# Refining a nanobody against a Coriobacteriia acyltransferase

The target is an acyltransferase from Coriobacteriia, possibly a single domain of the enzyme.

Target sequence: MENISVGNDVSFGPDTRIWTTGAEVIIGNDVMFGPHITLISGDHRTDVKDKPMRAVRPTEKLPSNDQDIVVGNDVWIGANVTILKGVHIPDGTVIAAGALVVRSPYEENCIWGGVPARLIGRRFDD

The site spans strands and loops. It combines nonpolar residues (Ile26, Val70, Pro90) with His88 and several acidic side chains (Glu24, Asp68, Asp91, Glu108).

Starting nanobody: DVQLQASGGGSVQAGGSLRLSCVASQNITDFLSLGWYRQVPGSQRERVALIFWRSAFYAGSVEGRFTISRDNAKNSIYLQMNNLKPEDSAVYYCRATSDANYWGQGTQVTVSS

Predicted starting complex, target first:
């Protein structure tokens, strides 16, 4: 809640979930979110042998466990998309419905989809 | 491996300006994002400004007063800080992000009323 920044002309579909634990979620301008979107800017350690994962305290997190999510400008995020920690969405991106975005797209104005998401098209014929 | 050298801090009266610089040891076009953060003792480090591709993102408290920029030829990132207020006093850190976050050493900014 307090680690979320939202730009201008942003629309959220119903049932949007934004979970920030130790990092920010930054959303630019002219962004459309479809329904049932999930943004999760953190996770937990899975590499501690001496105790259950739930017993690892937040102060024991690695720096990589909480990383910012950044959504650029002129972005369309389709229904039921999940975006995970550290992902930066370039300007002009379309994320197809149902995609799981675990790594940052590396090119503007492209269409990404799938589980895990990968490049599936381009918006323009440049 | 990645070295970031920040400079340009100092003392200034309220309403004044400062320009922070950060020089990277490698080509800054290799990074996903570049930014400036600040920290007051006893508080968490907070984002001041971030560049990602052609877009800049600012904390609400500095928007309209601060400008982040980059010069790829000089491997440098800048923060132009105008109309400074006492609440801007902090240690400022530059950050470059790729497979990990890389931090510069801090530079102190002190704004007196």
């Amino acid at each position: 809640m307090e680690n979320i920044s939202v730009g201008n002309d942003v629309s959220f579909g119903p049932d949007t979930r934004i979970w920030t634990t130790g990092a920010e979620v930054i959303i630019g301008n002219d962004v459309m979110f479809g329904p049932h979107i999930t943004l999760i800017s953190g996770d937990h350690r899975t590499d501690v042998k001496d105790k259950p994962m739930r017993a690892v305290r937040p102060t024991e997190k690695l720096p990589s466990n909480d990383q910012d999510i950044v959504v650029g400008n002129d972005v369309w995020i389709g229904a039921n998309v999940t975006i995970l920690k550290g992902v930066h969405i370039p300007d002009g991106t379309v994320i197809a419905a149902g995609a799981l975005v675990v790594r940052s797209p590396y090119e503007e104005n492209c269409i990404w989809g799938g589980v895990p998401a990968r490049l599936i098209g381009r918006r323009f014929d440049d | 491996d990645v070295q970031l050298q920040a400079s340009g801090g100092g003392s200034v009266q309220a309403g004044g300006s400062l320009r922070l610089s950060c020089v990277a040891s490698q080509n800054i076009t290799d990074f996903l994002s570049l930014g400036w953060y600040r920290q007051v003792p006893g508080s968490q480090r907070e984002r001041v400004a971030l560049i990602f591709w052609r877009s800049a993102f600012y904390a609400g408290s500095v928007e309209g007063r601060f400008t982040i920029s980059r010069d790829n030829a000089k491997n440098s990132i800048y923060l132009q800080m105008n109309n400074l207020k006492p609440e801007d006093s902090a240690v400022y850190y530059c950050r470059a992000t790729s497979d990990a976050n890389y931090w510069g050493q801090g530079t102190q900014v002190t704004v007196s009323s």

All structures and mutation effects described here are computed, not measured. Residues are numbered sequentially along each chain, not by an antibody scheme. Each trial mutates the parent, meaning the best nanobody so far.

## 1. S55W

S55W, in CDR2, is predicted to weaken binding. The parent's Ser55 hydrogen-bonds to target Asp91, while the mutant has no reliable placement. A bulky indole probably cannot replace the small hydroxyl there.

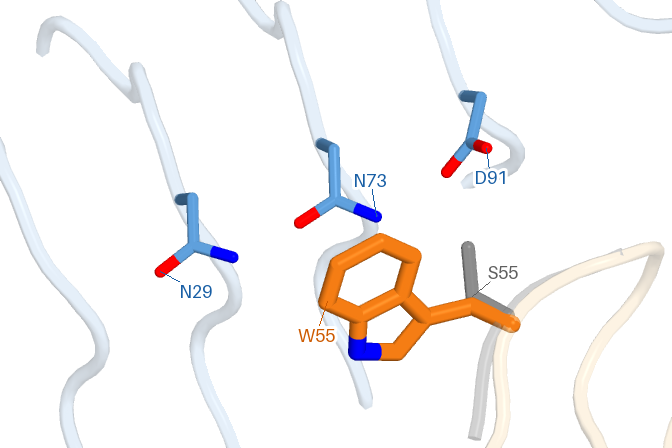
S55W near target Asn29, Asn73 and Asp91, with the old side chain gray, the new one orange and target residues blue. Throughout, dashed lines are the polar contacts of just the one model drawn; a bond that most other predictions lack is treated as absent in the text.

## 2. L50F and R54G

Together, L50F and R54G in CDR2 come out behind in the prediction. In the parent, Leu50 rests on target Val70 and Arg54 forms a salt bridge with target Glu108. The mutant's pose is uncertain; crowding, lost charge or both could be responsible.

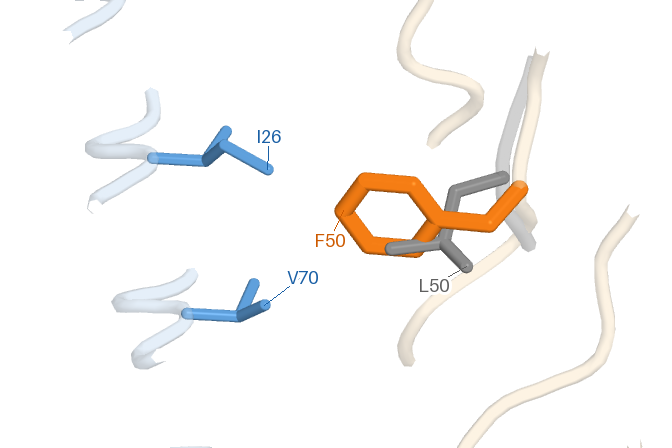
L50F beside target Ile26 and Val70.

## 3. L32Y and S55N

Pairing L32Y in CDR1 with S55N is computed to be unfavorable. No dependable complex emerges. The larger side chains may disturb Leu32's packing against target His88 and Ser104, or Ser55's bond to target Asp91.

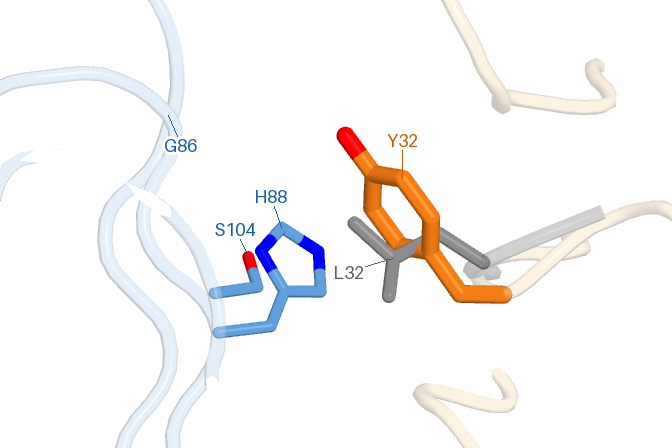
L32Y laid onto the parent's pose, near target Gly86, His88 and Ser104.

## 4. R54Y

R54Y is predicted to impair binding. Tyrosine cannot reproduce arginine's salt bridge to target Glu108, and the mutant is not placed with confidence. This suggests that the charge pair matters.

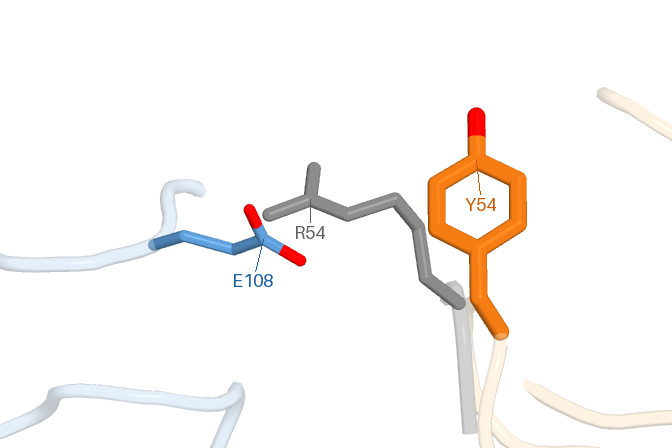
R54Y next to target Glu108.

## 5. L32Q and F52N

L32Q with F52N is predicted to strengthen binding, and this variant becomes the parent. Gln32 stays against target His88 and adds a hydrogen bond to target Ser104.

In CDR2, Phe52 lay on target His88, Ile89 and Pro90. Asn52 instead meets target Val70 and hydrogen-bonds to His88 and the Ile89 backbone. Binder Trp53 gains a bond to the target's His88 backbone but leaves Glu108, and binder Phe57 leaves target Val70. The new hydrogen bonds may outweigh the lost packing, though neither mutation can be credited alone.

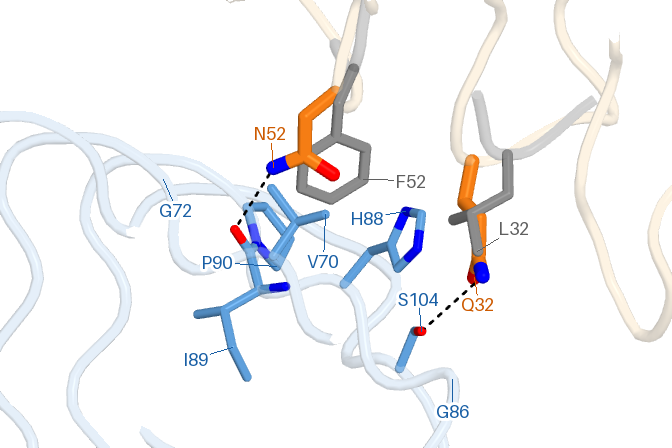
F52N and L32Q among target Val70, His88, Ile89, Pro90 and Ser104.

## 6. S55F and F57M

With S55F and F57M, the design falls far behind in the prediction. Phe55 lacks the hydroxyl that bonds to target Asp91, and Met57 removes a CDR2 ring lying over target Gly28 and Gly72. Either loss could explain why no clear pose is found.

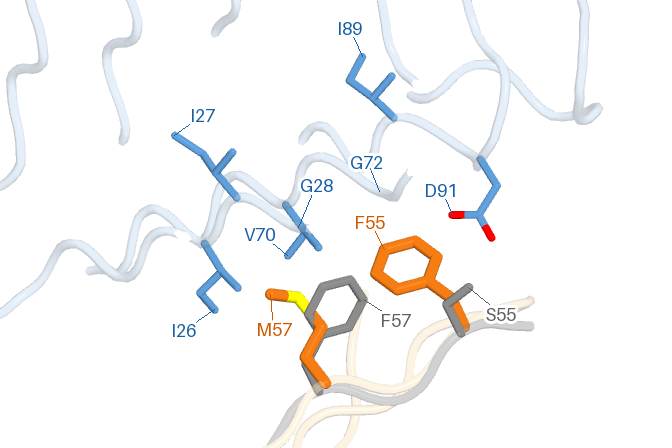
F57M and S55F near target Ile26, Gly28, Gly72 and Asp91.

## 7. S33G and S55G

S33G plus S55G is predicted to diminish binding sharply. The parent's Ser33, in CDR1, bonds to target His88, and its Ser55 to target Asp91. Glycines remove both hydroxyls and may loosen the loops, consistent with the mutant's uncertain placement.

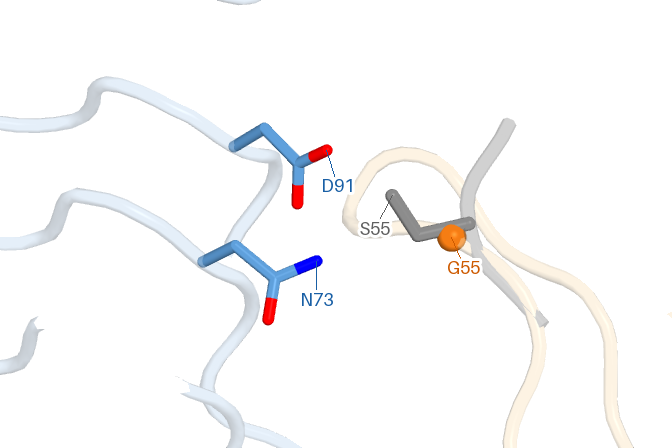
S55G superimposed on the parent's pose, beside target Asn73 and Asp91.

## 8. N52L and A100H

The combination of N52L and A100H comes out ahead in the prediction and is carried forward. Leu52 gives up asparagine's hydrogen bonds and only grazes target Val70, Gly72, Ile89 and Asp91. Position 100, in CDR3, makes no stable target contact before or after.

Elsewhere on the binder, Gln32 trades its hydrogen bond to target Ser104 for packing, and Ser33 settles against target His88. Trp53 returns to target Glu108 while losing its backbone bond. These shifts do not clearly explain the gain.

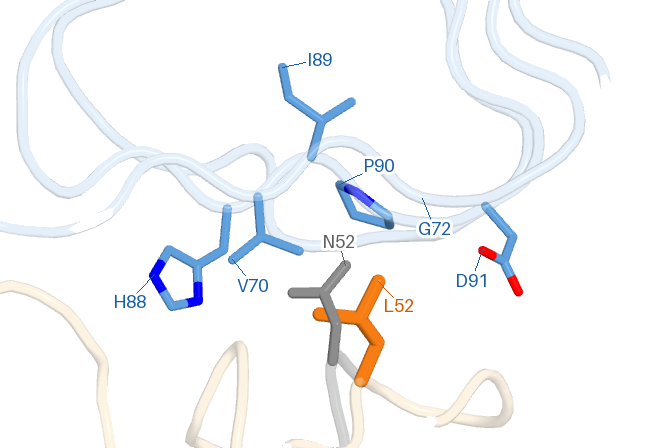
N52L amid target Val70, Gly72, His88, Ile89 and Asp91.

## 9. R54K and F57Y

R54K with F57Y is computed to be highly unfavorable, and leaves the binding mode unresolved. Lysine keeps the charge but has less reach toward target Glu108. Tyrosine adds a hydroxyl to the ring that contacts target Ile26 and Gly28. This trial cannot separate the two effects.

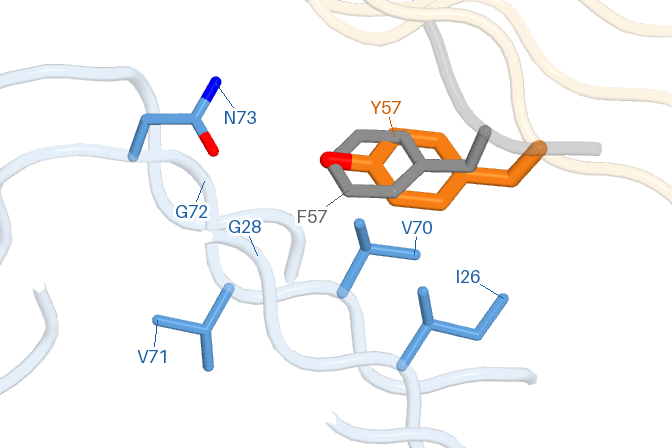
F57Y beside target Ile26, Gly28, Val70 and Gly72.

## 10. Q32L

Q32L is predicted to weaken binding greatly. The parent's Gln32 sits against target Ser104, whereas restoring leucine yields no trustworthy pose. That contact alone does not account for so large an effect.

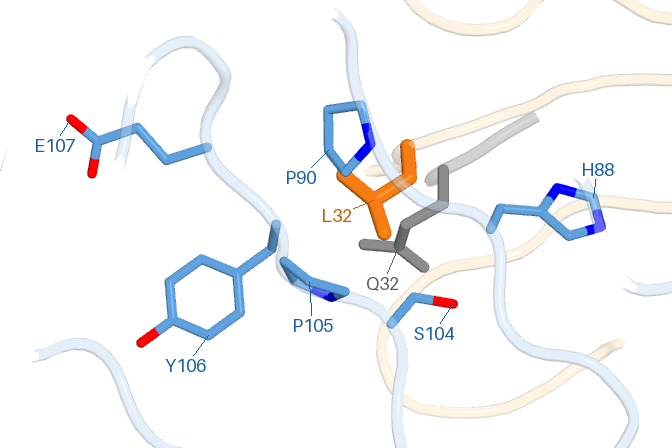
Q32L near target His88, Ser104 and Tyr106.

## 11. W53L

W53L, in CDR2, is predicted to improve binding and joins the parent. Leucine leans on target Glu108 just as tryptophan did, so the large ring appears dispensable. The contacts do not reveal why the smaller residue is preferred.

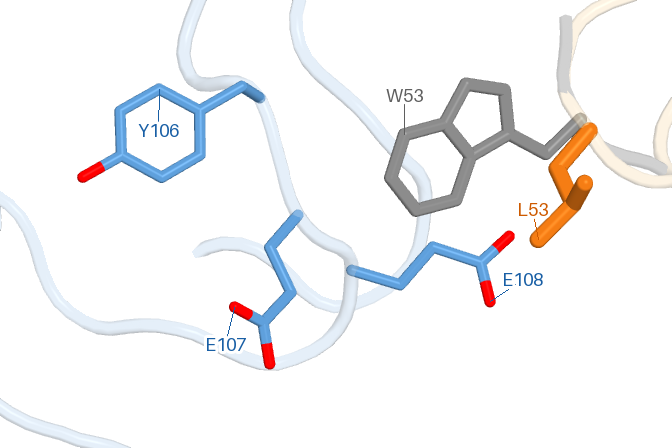
W53L alongside target Tyr106, Glu107 and Glu108.

## 12. F57Y

On its own, F57Y comes out far behind in the prediction. Phe57 fits against target Ile26 and Gly28, but the tyrosine variant cannot be positioned reliably. Its hydroxyl may lack room or a bonding partner, which could also explain trial 9.

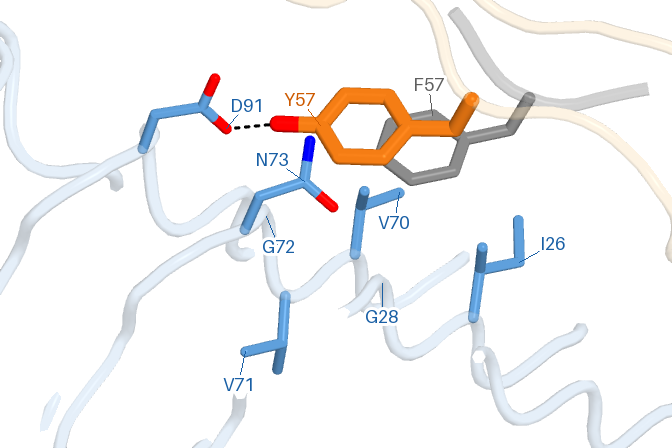
F57Y near target Ile26, Gly28, Gly72 and Asn73.

## 13. F57N

F57N is predicted to impair binding severely, with no convincing complex. A short amide probably cannot cover target Ile26 and Gly28 as phenylalanine does. Glycine leaves the backbone exposed, offering a surface suited to a flat ring.

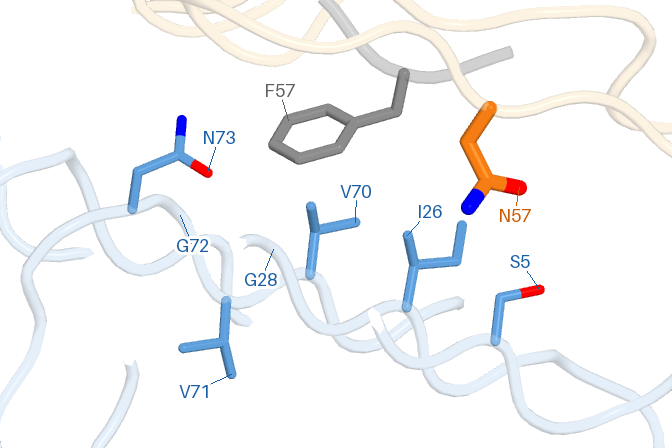
F57N facing target Ile26, Gly28, Val70 and Gly72.

## 14. S55Q

S55Q is computed to be strongly unfavorable. In this parent, Ser55 hydrogen-bonds to target Asn73 and Asp91. Glutamine can also form such bonds, yet gives no settled pose, suggesting that the position needs a short side chain as well as a polar one.

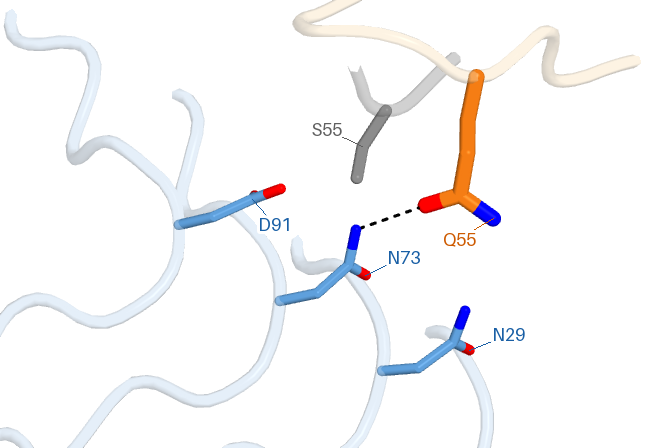
S55Q beside target Asn29, Asn73 and Asp91.

## 15. L50R and L53R

Introducing L50R and L53R is predicted to diminish binding greatly. The parent's leucines contact target Val70 and Glu108, respectively, and the mutant's placement is unclear. Although the site is acidic, burying a charge against Val70 could be costly; neither arginine is tested alone.

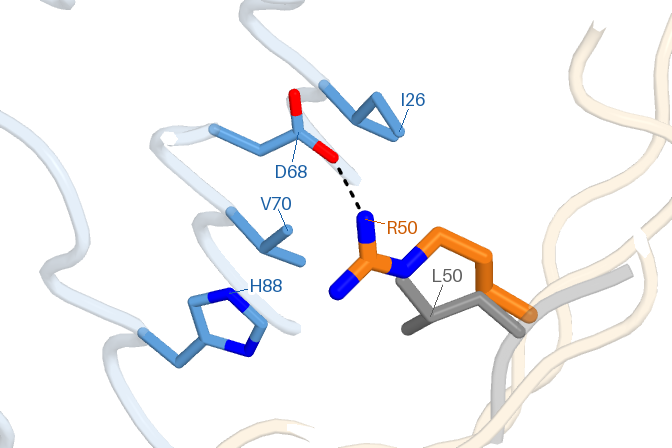
L50R near target Ile26, Asp68, Val70 and His88.

## 16. Q32L

Q32L is predicted to boost binding in this parent and is kept. Leu32 exchanges glutamine's contact with target Ser104 for packing on the rings of target His88 and Tyr106. Binder Leu52 now presses on target Val70 and His88, and framework Arg47 gains a hydrogen bond to target Ser5. Binder Ser33 loses its packing on His88, and Ser55 its bond to target Asn73.

The only difference from trial 10, where this mutation falls far behind, is leucine instead of tryptophan at binder position 53. The two positions therefore seem coupled, perhaps because the smaller residue lets Leu32 reach target Tyr106.

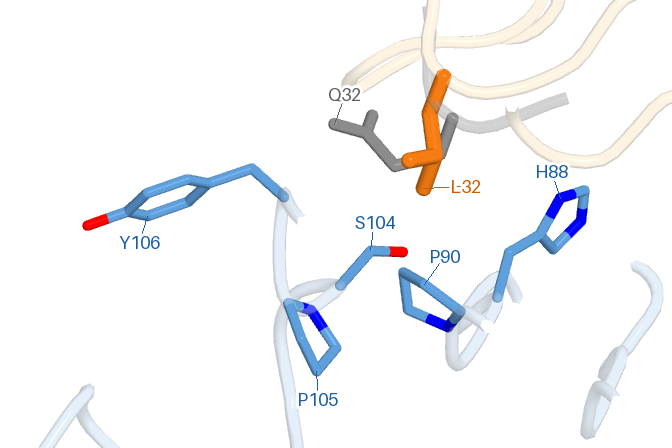
Q32L among target His88, Pro90, Ser104 and Tyr106.

## 17. T97F and N101K

The CDR3 pair T97F and N101K ends up far behind in the prediction, without a credible pose. The parent's Thr97 lies against target His88, while its Asn101 only brushes target Gln67. Crowding at His88 is plausible, but the lysine may contribute.

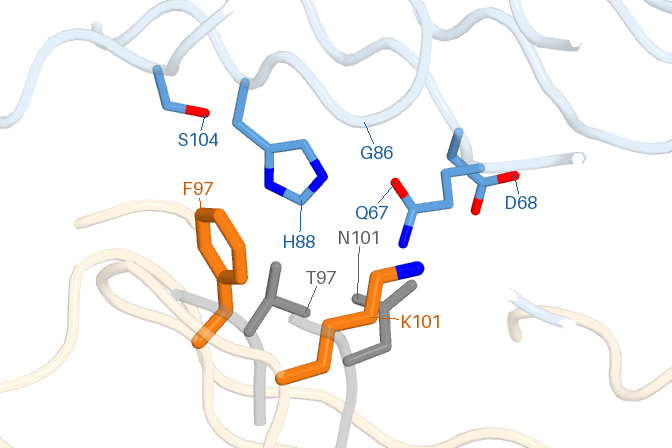
T97F and N101K near target Gln67, Asp68 and His88.

## 18. S33G

S33G alone is predicted to weaken binding substantially. It removes the hydroxyl that bonds to target His88, and the nanobody no longer has a well-defined position. That bond may help hold CDR1 in place.

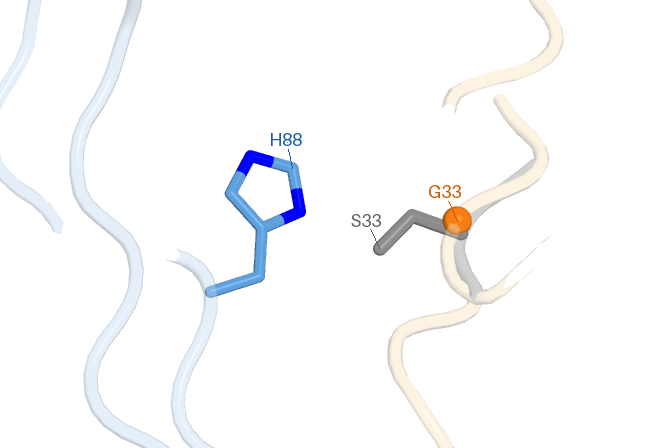
S33G overlaid on the parent's pose, next to target His88.

## 19. L52V and R95H

Combining L52V with R95H is computed to be very unfavorable. Val52 retains contact with target Val70 and His88 but not Pro90. In CDR3, His95 loses arginine's salt bridge to target Asp68 and finds no lasting replacement.

Binder Tyr37 now bonds to and rests on Asp68, and binder Phe57 reaches target Val70. However, the Arg47 bond to target Ser5 disappears, as does the packing of Leu50 on target Val70 and of Phe57 on target Asn73. The lost salt bridge is a likely contributor, though it is not isolated.

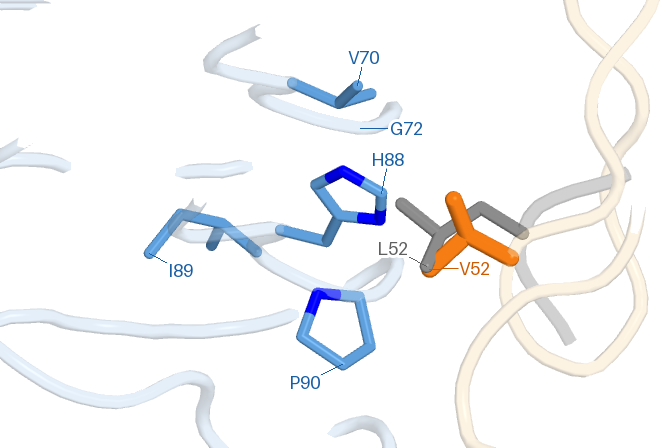
L52V beside target Val70, His88 and Pro90.

## Final design

The best design comes from trial 16. It has a confidently modelled interface and comes out far ahead of the start in the prediction. Its net mutations are F52L, W53L and A100H, with position 32 back at leucine.

Final sequence: DVQLQASGGGSVQAGGSLRLSCVASQNITDFLSLGWYRQVPGSQRERVALILLRSAFYAGSVEGRFTISRDNAKNSIYLQMNNLKPEDSAVYYCRATSDHNYWGQGTQVTVSS

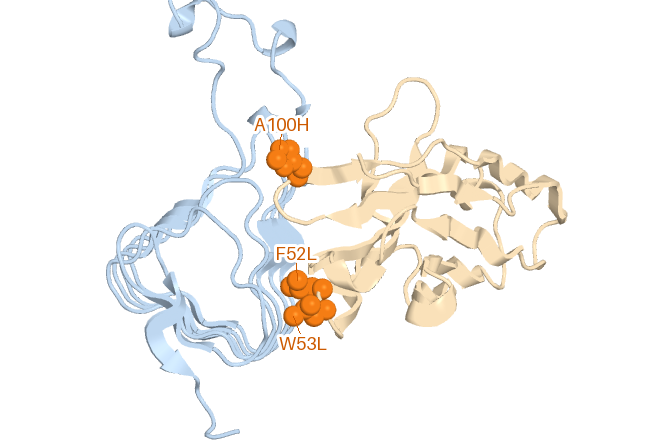
The final complex, with the target pale blue, the nanobody pale orange and side chains that differ from the start as orange spheres.

## What this target wants from a binder

The predictions favor moderately sized nonpolar side chains across the middle of the site. Binder leucines at 32, 50, 52 and 53 together cover target Val70, His88, Pro90 and Tyr106 through Glu108. Position 57 favors phenylalanine over target Ile26, Gly28 and Gly72.

Small hydroxyl residues supply close contacts: binder Ser33 bonds to target His88, Thr97 lies against the same histidine, and Ser55 bonds to target Asp91. Binder arginines at 47, 54 and 95 pair with target Glu24, Glu108 and Asp68, respectively, although only Arg54 is tested alone.

The predictions argue against enlarging Ser55, removing the Ser33 hydroxyl, making position 57 polar or giving up the salt bridges. Positions 32 and 53 are best chosen together, since leucine at 32 is favored over glutamine with Leu53 but not with Trp53.